The starting design is an antibody Fv modelled against an HPt domain-containing protein, on a largely helical face of that target. The effects on binding described here are estimated from computed structures and have not been tested by experiment.

Target sequence: MVDQVAVLLPDESAGLEPERLEALYARLGPKEGEDVVCRAMEELAFRLGQAQRFHDAGDDDGLIGCIRALGAIADQIGMCALRRVAEDVVQCARDGDPVALAATLARLARLGERSLYAIWDLQDVTV

Starting design: VH: EVQLQESGPSLVKPSQTLSLTCSVTGVSITGRFLNWIRKFPGNKFEYMGYIFSADLISYNPSLKSRISFTRDTSKNQFYLKLNSVTTEDTATYYCAIQPVKIWGAGTTVTVSS VL: DVVMTQSPVSLPVSLGDQASISCRSSQSLDDEVLENGLHWFLQKPGQSPKLLIYKASNRFSGVPDRFSGSGSGTDFTFKISRVEAEDLGVYFCFQLLEMPITFGGGTKLEIK

The predicted pose of the binder on its target:
């Protein structure tokens, strides 16, 4: 069942905007829509790993670029909570707060995994 | 429809490496959590872990560093390797996807001299 | 690891009876993103596991409406309103919230 959150700004408990996925599937059909979503999710997983590698290397410019790309992909497939946490990571990197950066990056990783799970919970609605 | 099929040896000697293949038809494995589960004699299930991609893999800590997962998207297959097996690794091994809604038929592996 | 405790271990019934199975978890399975991490499946002899109920109370596609699930937090119940011969087998709960996924010990549904 699609999570019906009726707030103006989706809170972190919603995690997803099902309307974005529904529109994608309506436009492309189930096969092409699924291919696009699966490729986006593969790219998200890659970017999460890459972000951790940039962080471990102390490369904040690489981290910011990577996380912005992750956020854009998340936005396109309706992962709104993930997009918001990605913005927080970028802000922490700009502020130069290493404790906050580590904490928000860890939060991004956890939310990323659960968001990837949550897409498949919508399978019974869209496919 | 979507189908998963486990394949590999039915008998493995202690200390050897167990290698299993899960072949998937009906959907692409790209963008999916690809799971391994085993069932011991006595109806006890143990989750072994998942591979999503080379960048996102989770192993059950109980298997420590004996286990590894890989996948091949061009063959639509994913793989389990379990090193240094003992008789306690005798089980029926299953693969599953979505995340664990669709299971394979299972393959029984006996570890015996 | 989240410990899953399932009861009874064996449940003898007559056809047409109601069956009820309990599952308890060592920590809450409520989740803001995934809603609930508790699921139920059936394994018949010689067959692969078949998912029945996901997220505590939702029937999986093709599952008859005589199957139902309820509960939240740490206490969950699975029910069959009128047992049929095809329902026999071993029922399991499991949690998909915290890694590693963990399973209940199973309940064997059998005819008296």
């Amino acid at each position: 069942m699609v999570d019906q959150v009726a707030v103006l700004l989706p809170d972190e408990s919603a995690g997803l905007e099902p309307e974005r996925l529904e529109a994608l599937y309506a436009r492309l059909g189930p096969k092409e829509g699924e291919d696009v979503v699966c490729r986006a999710m593969e790219e998200l997983a890659f970017r999460l790993g890459q972000a951790q590698r940039f962080h471990d290397a102390g490369d904040d410019d690489g981290l910011i670029g990577c996380i912005r790309a992750l956020g854009a992909i998340a936005d396109q497939i309706g992962m709104c909570a993930l997009r918001r946490v990605a913005e927080d990571v970028v802000q922490c990197a700009r502020d130069g707060d290493p404790v906050a950066l580590a904490a928000t990056l860890a939060r991004l990783a956890r939310l990323g995994e659960r968001s990837l799970y949550a897409i498949w919970d919508l399978q019974d609605v869209t496919v | 429809e979507v189908q998963l099929q486990e394949s590999g040896p039915s008998l493995v000697k202690p200390s050897q490496t167990l290698s299993l293949t899960c072949s998937v038809t009906g959907v692409s494995i790209t963008g999916r959590f690809l799971n391994w589960i085993r069932k011991f004699p006595g109806n006890k299930f143990e989750y072994m872990g998942y591979i999503f991609s080379a960048d996102l893999i989770s192993y059950n800590p109980s298997l420590k560093s004996r286990i590894s997962f890989t996948r091949d998207t061009s063959k639509n297959q994913f793989y389990l390797k379990l090193n240094s097996v003992t008789t306690e690794d005798t089980a029926t091994y299953y693969c599953a996807i979505q995340p664990v809604k669709i299971w394979g038929a299972g393959t029984t592996v006996t570890v015996s001299s | 690891d989240v410990v899953m405790t399932q009861s009874p271990v064996s449940l003898p019934v007559s056809l047409g009876d109601q069956a009820s199975i309990s599952c308890r978890s060592s920590q809450s399975l409520d989740d803001e993103v995934l809603e609930n991490g508790l699921h139920w499946f059936l394994q018949k002899p010689g067959q692969s596991p078949k998912l029945l109920i996901y997220k505590a109370s939702n029937r999986f596609s093709g599952v008859p409406d005589r199957f139902s699930g309820s509960g939240s937090g740490t206490d969950f119940t699975f029910k069959i309103s009128r047992v049929e011969a095809e329902d026999l087998g071993v029922y399991f709960c499991f949690q998909l919230l915290e890694m590693p996924i963990t399973f209940g010990g199973g309940t064997k549904l059998e005819i008296k």

Numbering is sequential along each chain; H: and L: mark the binder's heavy and light chains, and unprefixed residues belong to the target. CDR-H1 and CDR-H2 lie along the helix running from E34 to R53 and reach across to a second helix bearing E113, Y117 and W120. CDR-H3 and the light chain gather around this second helix, with CDR-L1 also touching the loop at S13. Each mutant is built on, and compared with, the current lead, initially the starting design.

H:Y50F/H:L56N alters two CDR-H2 residues: the tyrosine hydrogen-bonds to and packs against E113, and the leucine rests on A45. With these changes, predicted binding weakens sharply. Both new side chains only graze the target, and H:D55 loses its hold on F46 and R53. Removing a hydroxyl that suits a carboxylate and putting an amide against a nonpolar alanine could each contribute.

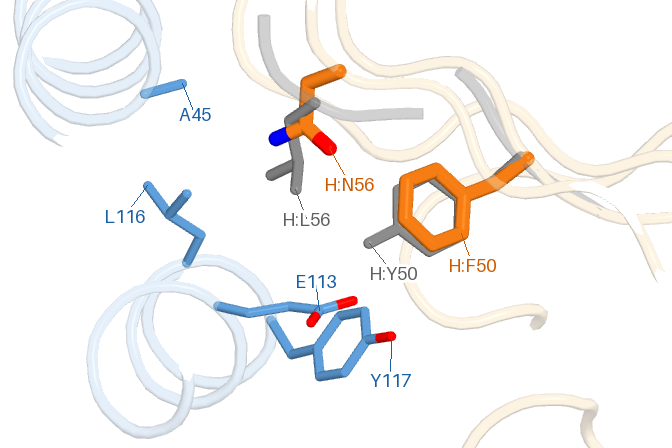
H:Y50F/H:L56N near A45, E113, L116 and Y117, with old side chains gray, new ones orange and target residues blue. In every panel, a dashed line is a polar contact in that particular model; the discussion ignores those that don't recur across predictions.

In H:F33W/H:D55E, the original CDR-H1 phenylalanine lies against E113, L116 and Y117, while the CDR-H2 aspartate packs on F46 and forms a salt bridge with R53. Predicted affinity is reduced. Both larger replacements keep the same partners, so the contacts do not explain the loss.

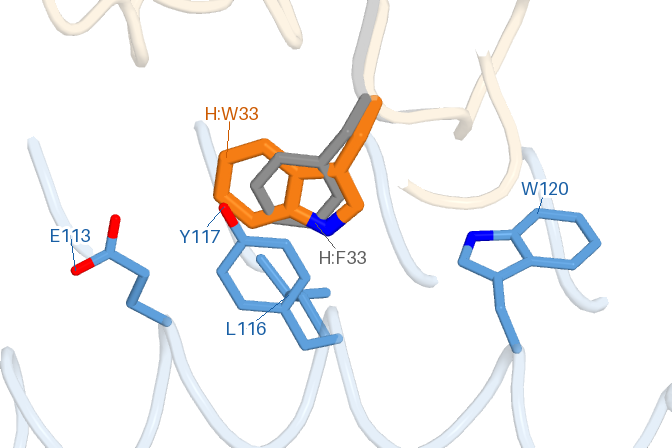
H:F33W with E113, L116, Y117 and W120.

L:E35K/L:M99Q replaces a CDR-L1 glutamate that has no stable contact and a CDR-L3 methionine that leans on Y117. This mutant shows enhanced binding in the model and becomes the current lead. The glutamine hydrogen-bonds to Y117, and the lysine brushes D11, E12 and S13. A polar partner for the tyrosine and a positive charge near an acidic loop are both plausible benefits, though they cannot be separated here.

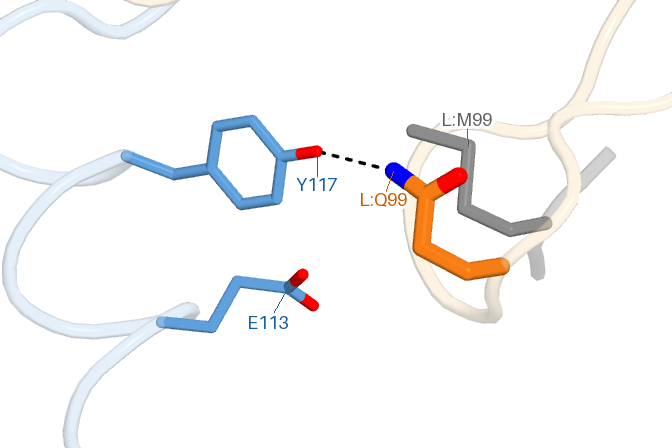
L:M99Q with E113 and Y117.

H:G31Y/H:Y50S changes a CDR-H1 glycine whose backbone hydrogen-bonds to E42 and W120, along with the tyrosine bonded to E113. The pair is predicted to be strongly unfavorable. H:Y31 packs against C38, M41 and E42 but keeps only the W120 bond, and H:S50 has no steady contact. Although H:L56 gains L48 and L:Q99 bonds to E113, the H:R32–E34 and H:R71–E42 salt bridges disappear, as does H:T30's contact with E42. The bulky ring may displace CDR-H1, compounding the loss at H:50.

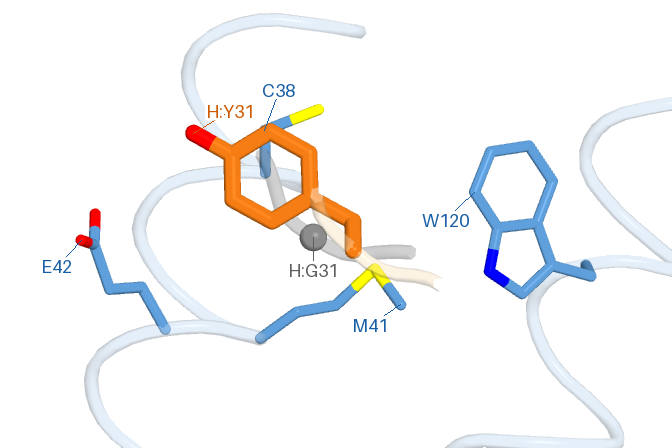
H:G31Y with C38, M41, E42 and W120.

L:K55R exchanges the CDR-L2 lysine that packs against D121 and forms a salt bridge with it. Under this change, modelled binding is essentially unaffected, and the lysine stays. Arginine keeps the bridge and touches L122, while H:K101 gains contact with D121. Either positive side chain appears to serve.

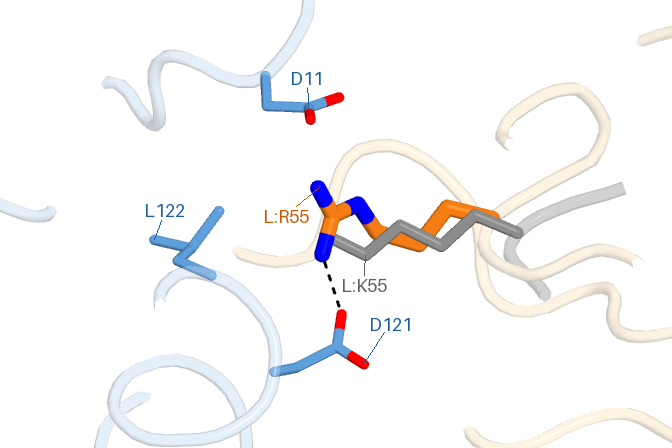
L:K55R with D11, D121 and L122.

L:Y54L changes a framework tyrosine that bonded to D124 in the starting model but has no stable contact in the current lead. It yields a binder predicted to grip the target about as firmly, and is not kept. Leucine also makes no lasting contact, suggesting that this position contributes little.

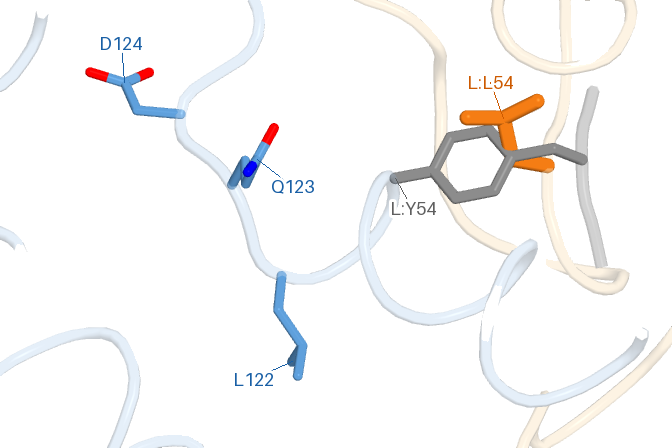
L:Y54L with L122, Q123 and D124.

H:F33M/H:D55E returns to the ring against E113, L116 and Y117 and the aspartate at F46 and R53. With this pair, computed binding weakens. Methionine retains only Y117, the glutamate keeps both partners, and L:V33 loses R114. A flexible chain may fill the ring's space poorly, but H:D55E occurs in both weakened H:F33 mutants and could be responsible instead.

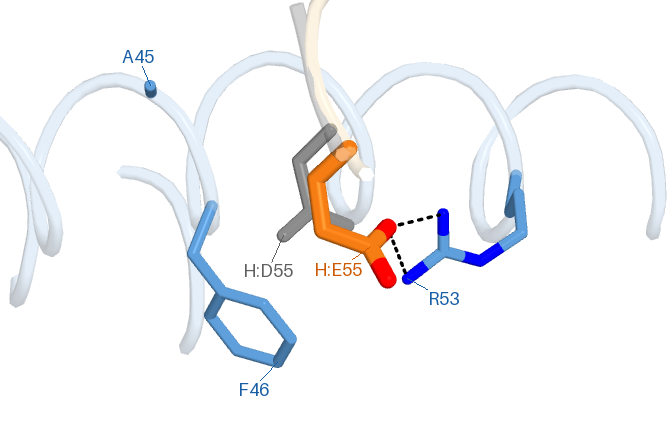
H:D55E with A45, F46 and R53.

L:L96E places a charge in CDR-L3 where leucine packs on Y117. Predicted affinity is about unchanged, so the leucine remains. Glutamate still lies against Y117, perhaps through its methylene groups, and H:F52 gains a contact with E42.

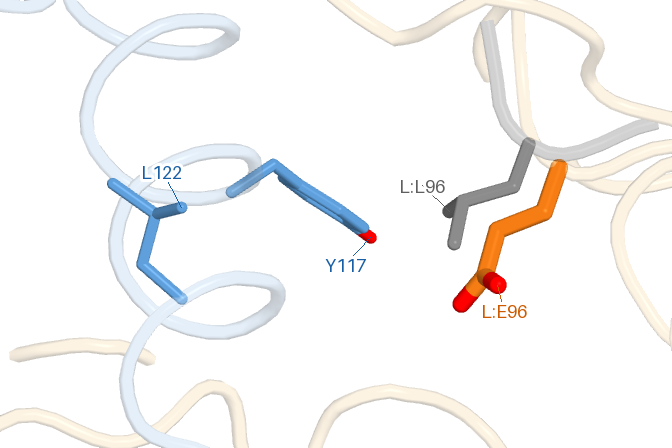
L:L96E with Y117 and L122.

H:Q98G/H:P99T alters CDR-H3, where the glutamine contacts W120 and the proline Y117. The mutant's predicted binding is enhanced, making it the current lead. Threonine keeps the Y117 contact, whereas glycine gives up W120 and just grazes Y117. The contacts do not account for the gain; adding glycine and removing proline may let the loop settle more comfortably.

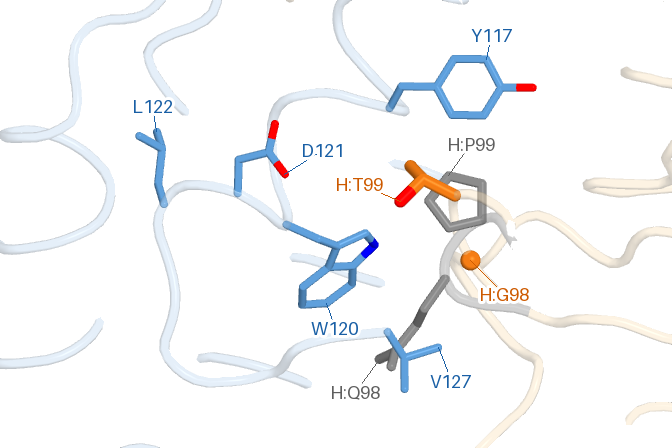
H:Q98G/H:P99T with Y117, W120 and D121.

L:K35E/L:Q99M reverses the earlier light-chain changes, removing the lysine that brushes E12 and S13 and the glutamine bonded to Y117. The reversal is computed to be unfavorable. Glutamate has no stable partner, and methionine packs on Y117 without the hydrogen bond. The lysine and glutamine thus appear useful with the altered CDR-H3 too, again only assessed as a pair.

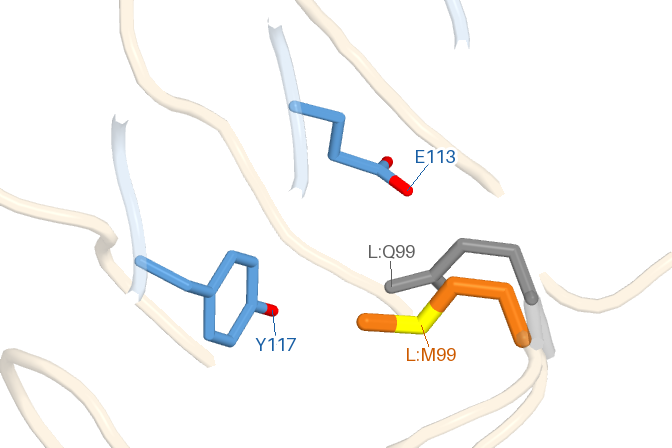
L:Q99M with E113 and Y117.

H:T30K/H:R32Y replaces a CDR-H1 threonine resting on E42 and an arginine that forms a salt bridge with E34 and packs on W120. Under these changes, predicted binding is worse. The lysine touches E42 without forming a salt bridge; the tyrosine hydrogen-bonds to E34 and contacts W120 and V127. Trading a charged pair for a neutral hydrogen bond is a plausible cost, although the lysine may share the blame.

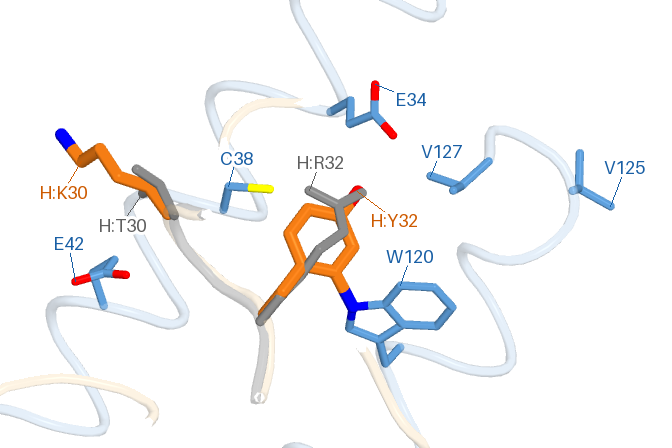
H:T30K/H:R32Y with E34, E42, W120 and V127.

L:V33D changes a CDR-L1 valine that, in the current lead, packs against L111 and R114. It yields a binder expected to grip the target less firmly. The aspartate forms a salt bridge with R114 and hydrogen-bonds to S13 and the A14 backbone, and H:T99 and L:L34 reach D121. However, the L111 contact goes, as does packing of H:F33 on E113, H:F52 on L116 and L:D31 on R114. The new polar bonds probably fail to repay the lost packing and the cost of stripping water from a carboxylate.

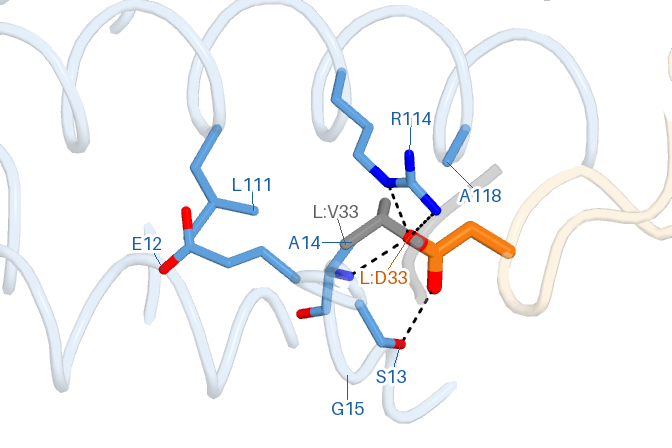
L:V33D with S13, A14, L111 and R114.

H:D55L/L:K55N neutralizes the aspartate paired with R53 and the lysine paired with D121. With both changes, modelled binding weakens. Leucine packs on F46 and G49, and asparagine scarcely reaches D121; L:Y54 moves into contact with D121, while L:V33 loses R114. Losing two salt bridges is the likely cause, though their individual shares are unknown.

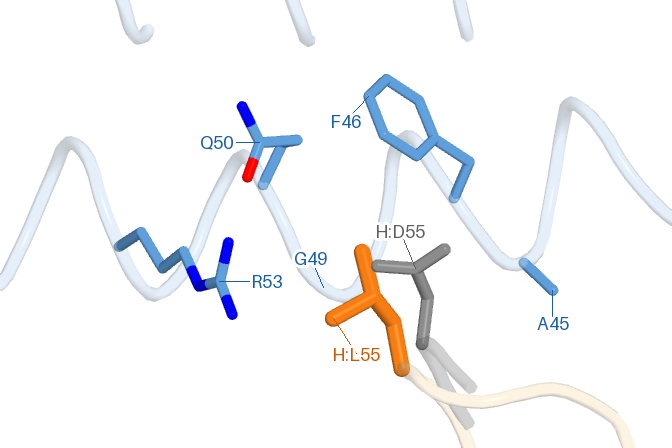
H:D55L with F46, G49 and R53.

H:G31A adds a methyl group to the glycine whose backbone bonds to E42 and W120. Predicted affinity is improved, and this mutant becomes the current lead. Alanine preserves both bonds and packs against C38 and M41, while L:E32 gains contact with A14. The site seems to have room for a small nonpolar group, whereas the mutant carrying tyrosine here lost the E42 bond and nearby salt bridges.

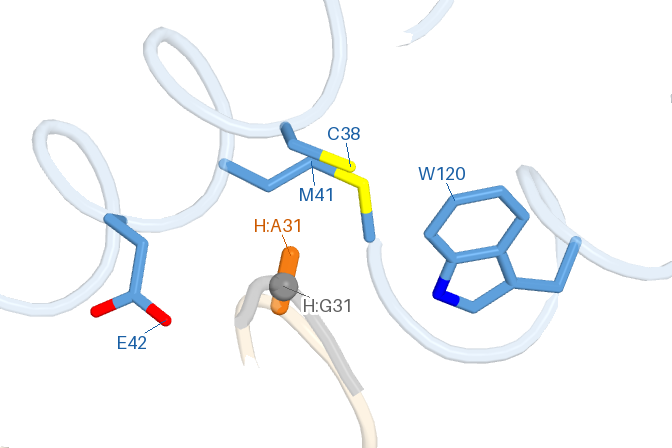
H:G31A with C38, M41, E42 and W120.

The best design overall carries H:G31A/H:Q98G/H:P99T/L:E35K/L:M99Q. Its interface is modelled with confidence, and it is predicted to bind far better than the starting design.

Final design: VH: EVQLQESGPSLVKPSQTLSLTCSVTGVSITARFLNWIRKFPGNKFEYMGYIFSADLISYNPSLKSRISFTRDTSKNQFYLKLNSVTTEDTATYYCAIGTVKIWGAGTTVTVSS VL: DVVMTQSPVSLPVSLGDQASISCRSSQSLDDEVLKNGLHWFLQKPGQSPKLLIYKASNRFSGVPDRFSGSGSGTDFTFKISRVEAEDLGVYFCFQLLEQPITFGGGTKLEIK

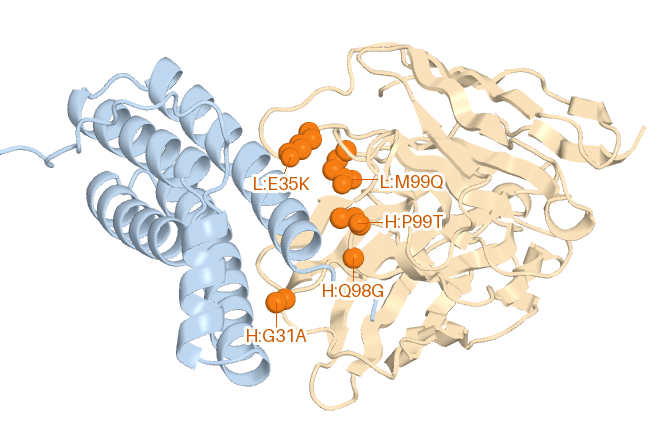
The final complex, with the target pale blue, the binder pale orange and side chains that differ from the start as orange spheres.

For this target, the predictions favor a closely fitted center surrounded by complementary charges. In the center, alanine at H:31 meets C38 and M41 while keeping its backbone bonds, H:F33 and H:F52 cover L116 and its neighbors, and H:Y50 offers a hydroxyl to E113. L:33 is better as valine than aspartate. Around Y117, the favored combinations are glycine and threonine at H:98 and H:99, and a hydrogen-bonding glutamine at L:99 together with lysine at L:35 near the acidic loop.

The favored design also sets H:R32 against E34, H:R71 against E42, H:D55 against R53, L:D31 and L:E98 against R114, and H:K101 and L:K55 against D121, with arginine an acceptable alternative at L:55. L:54 and L:96 tolerate the substitutions tried. The predictions caution against crowding H:31, removing the H:Y50 hydroxyl, replacing H:F33 or lengthening H:D55, and neutralizing established salt bridges, although these warnings all rest on paired changes. Added contacts alone are a poor guide, particularly when they come at the expense of the existing fit.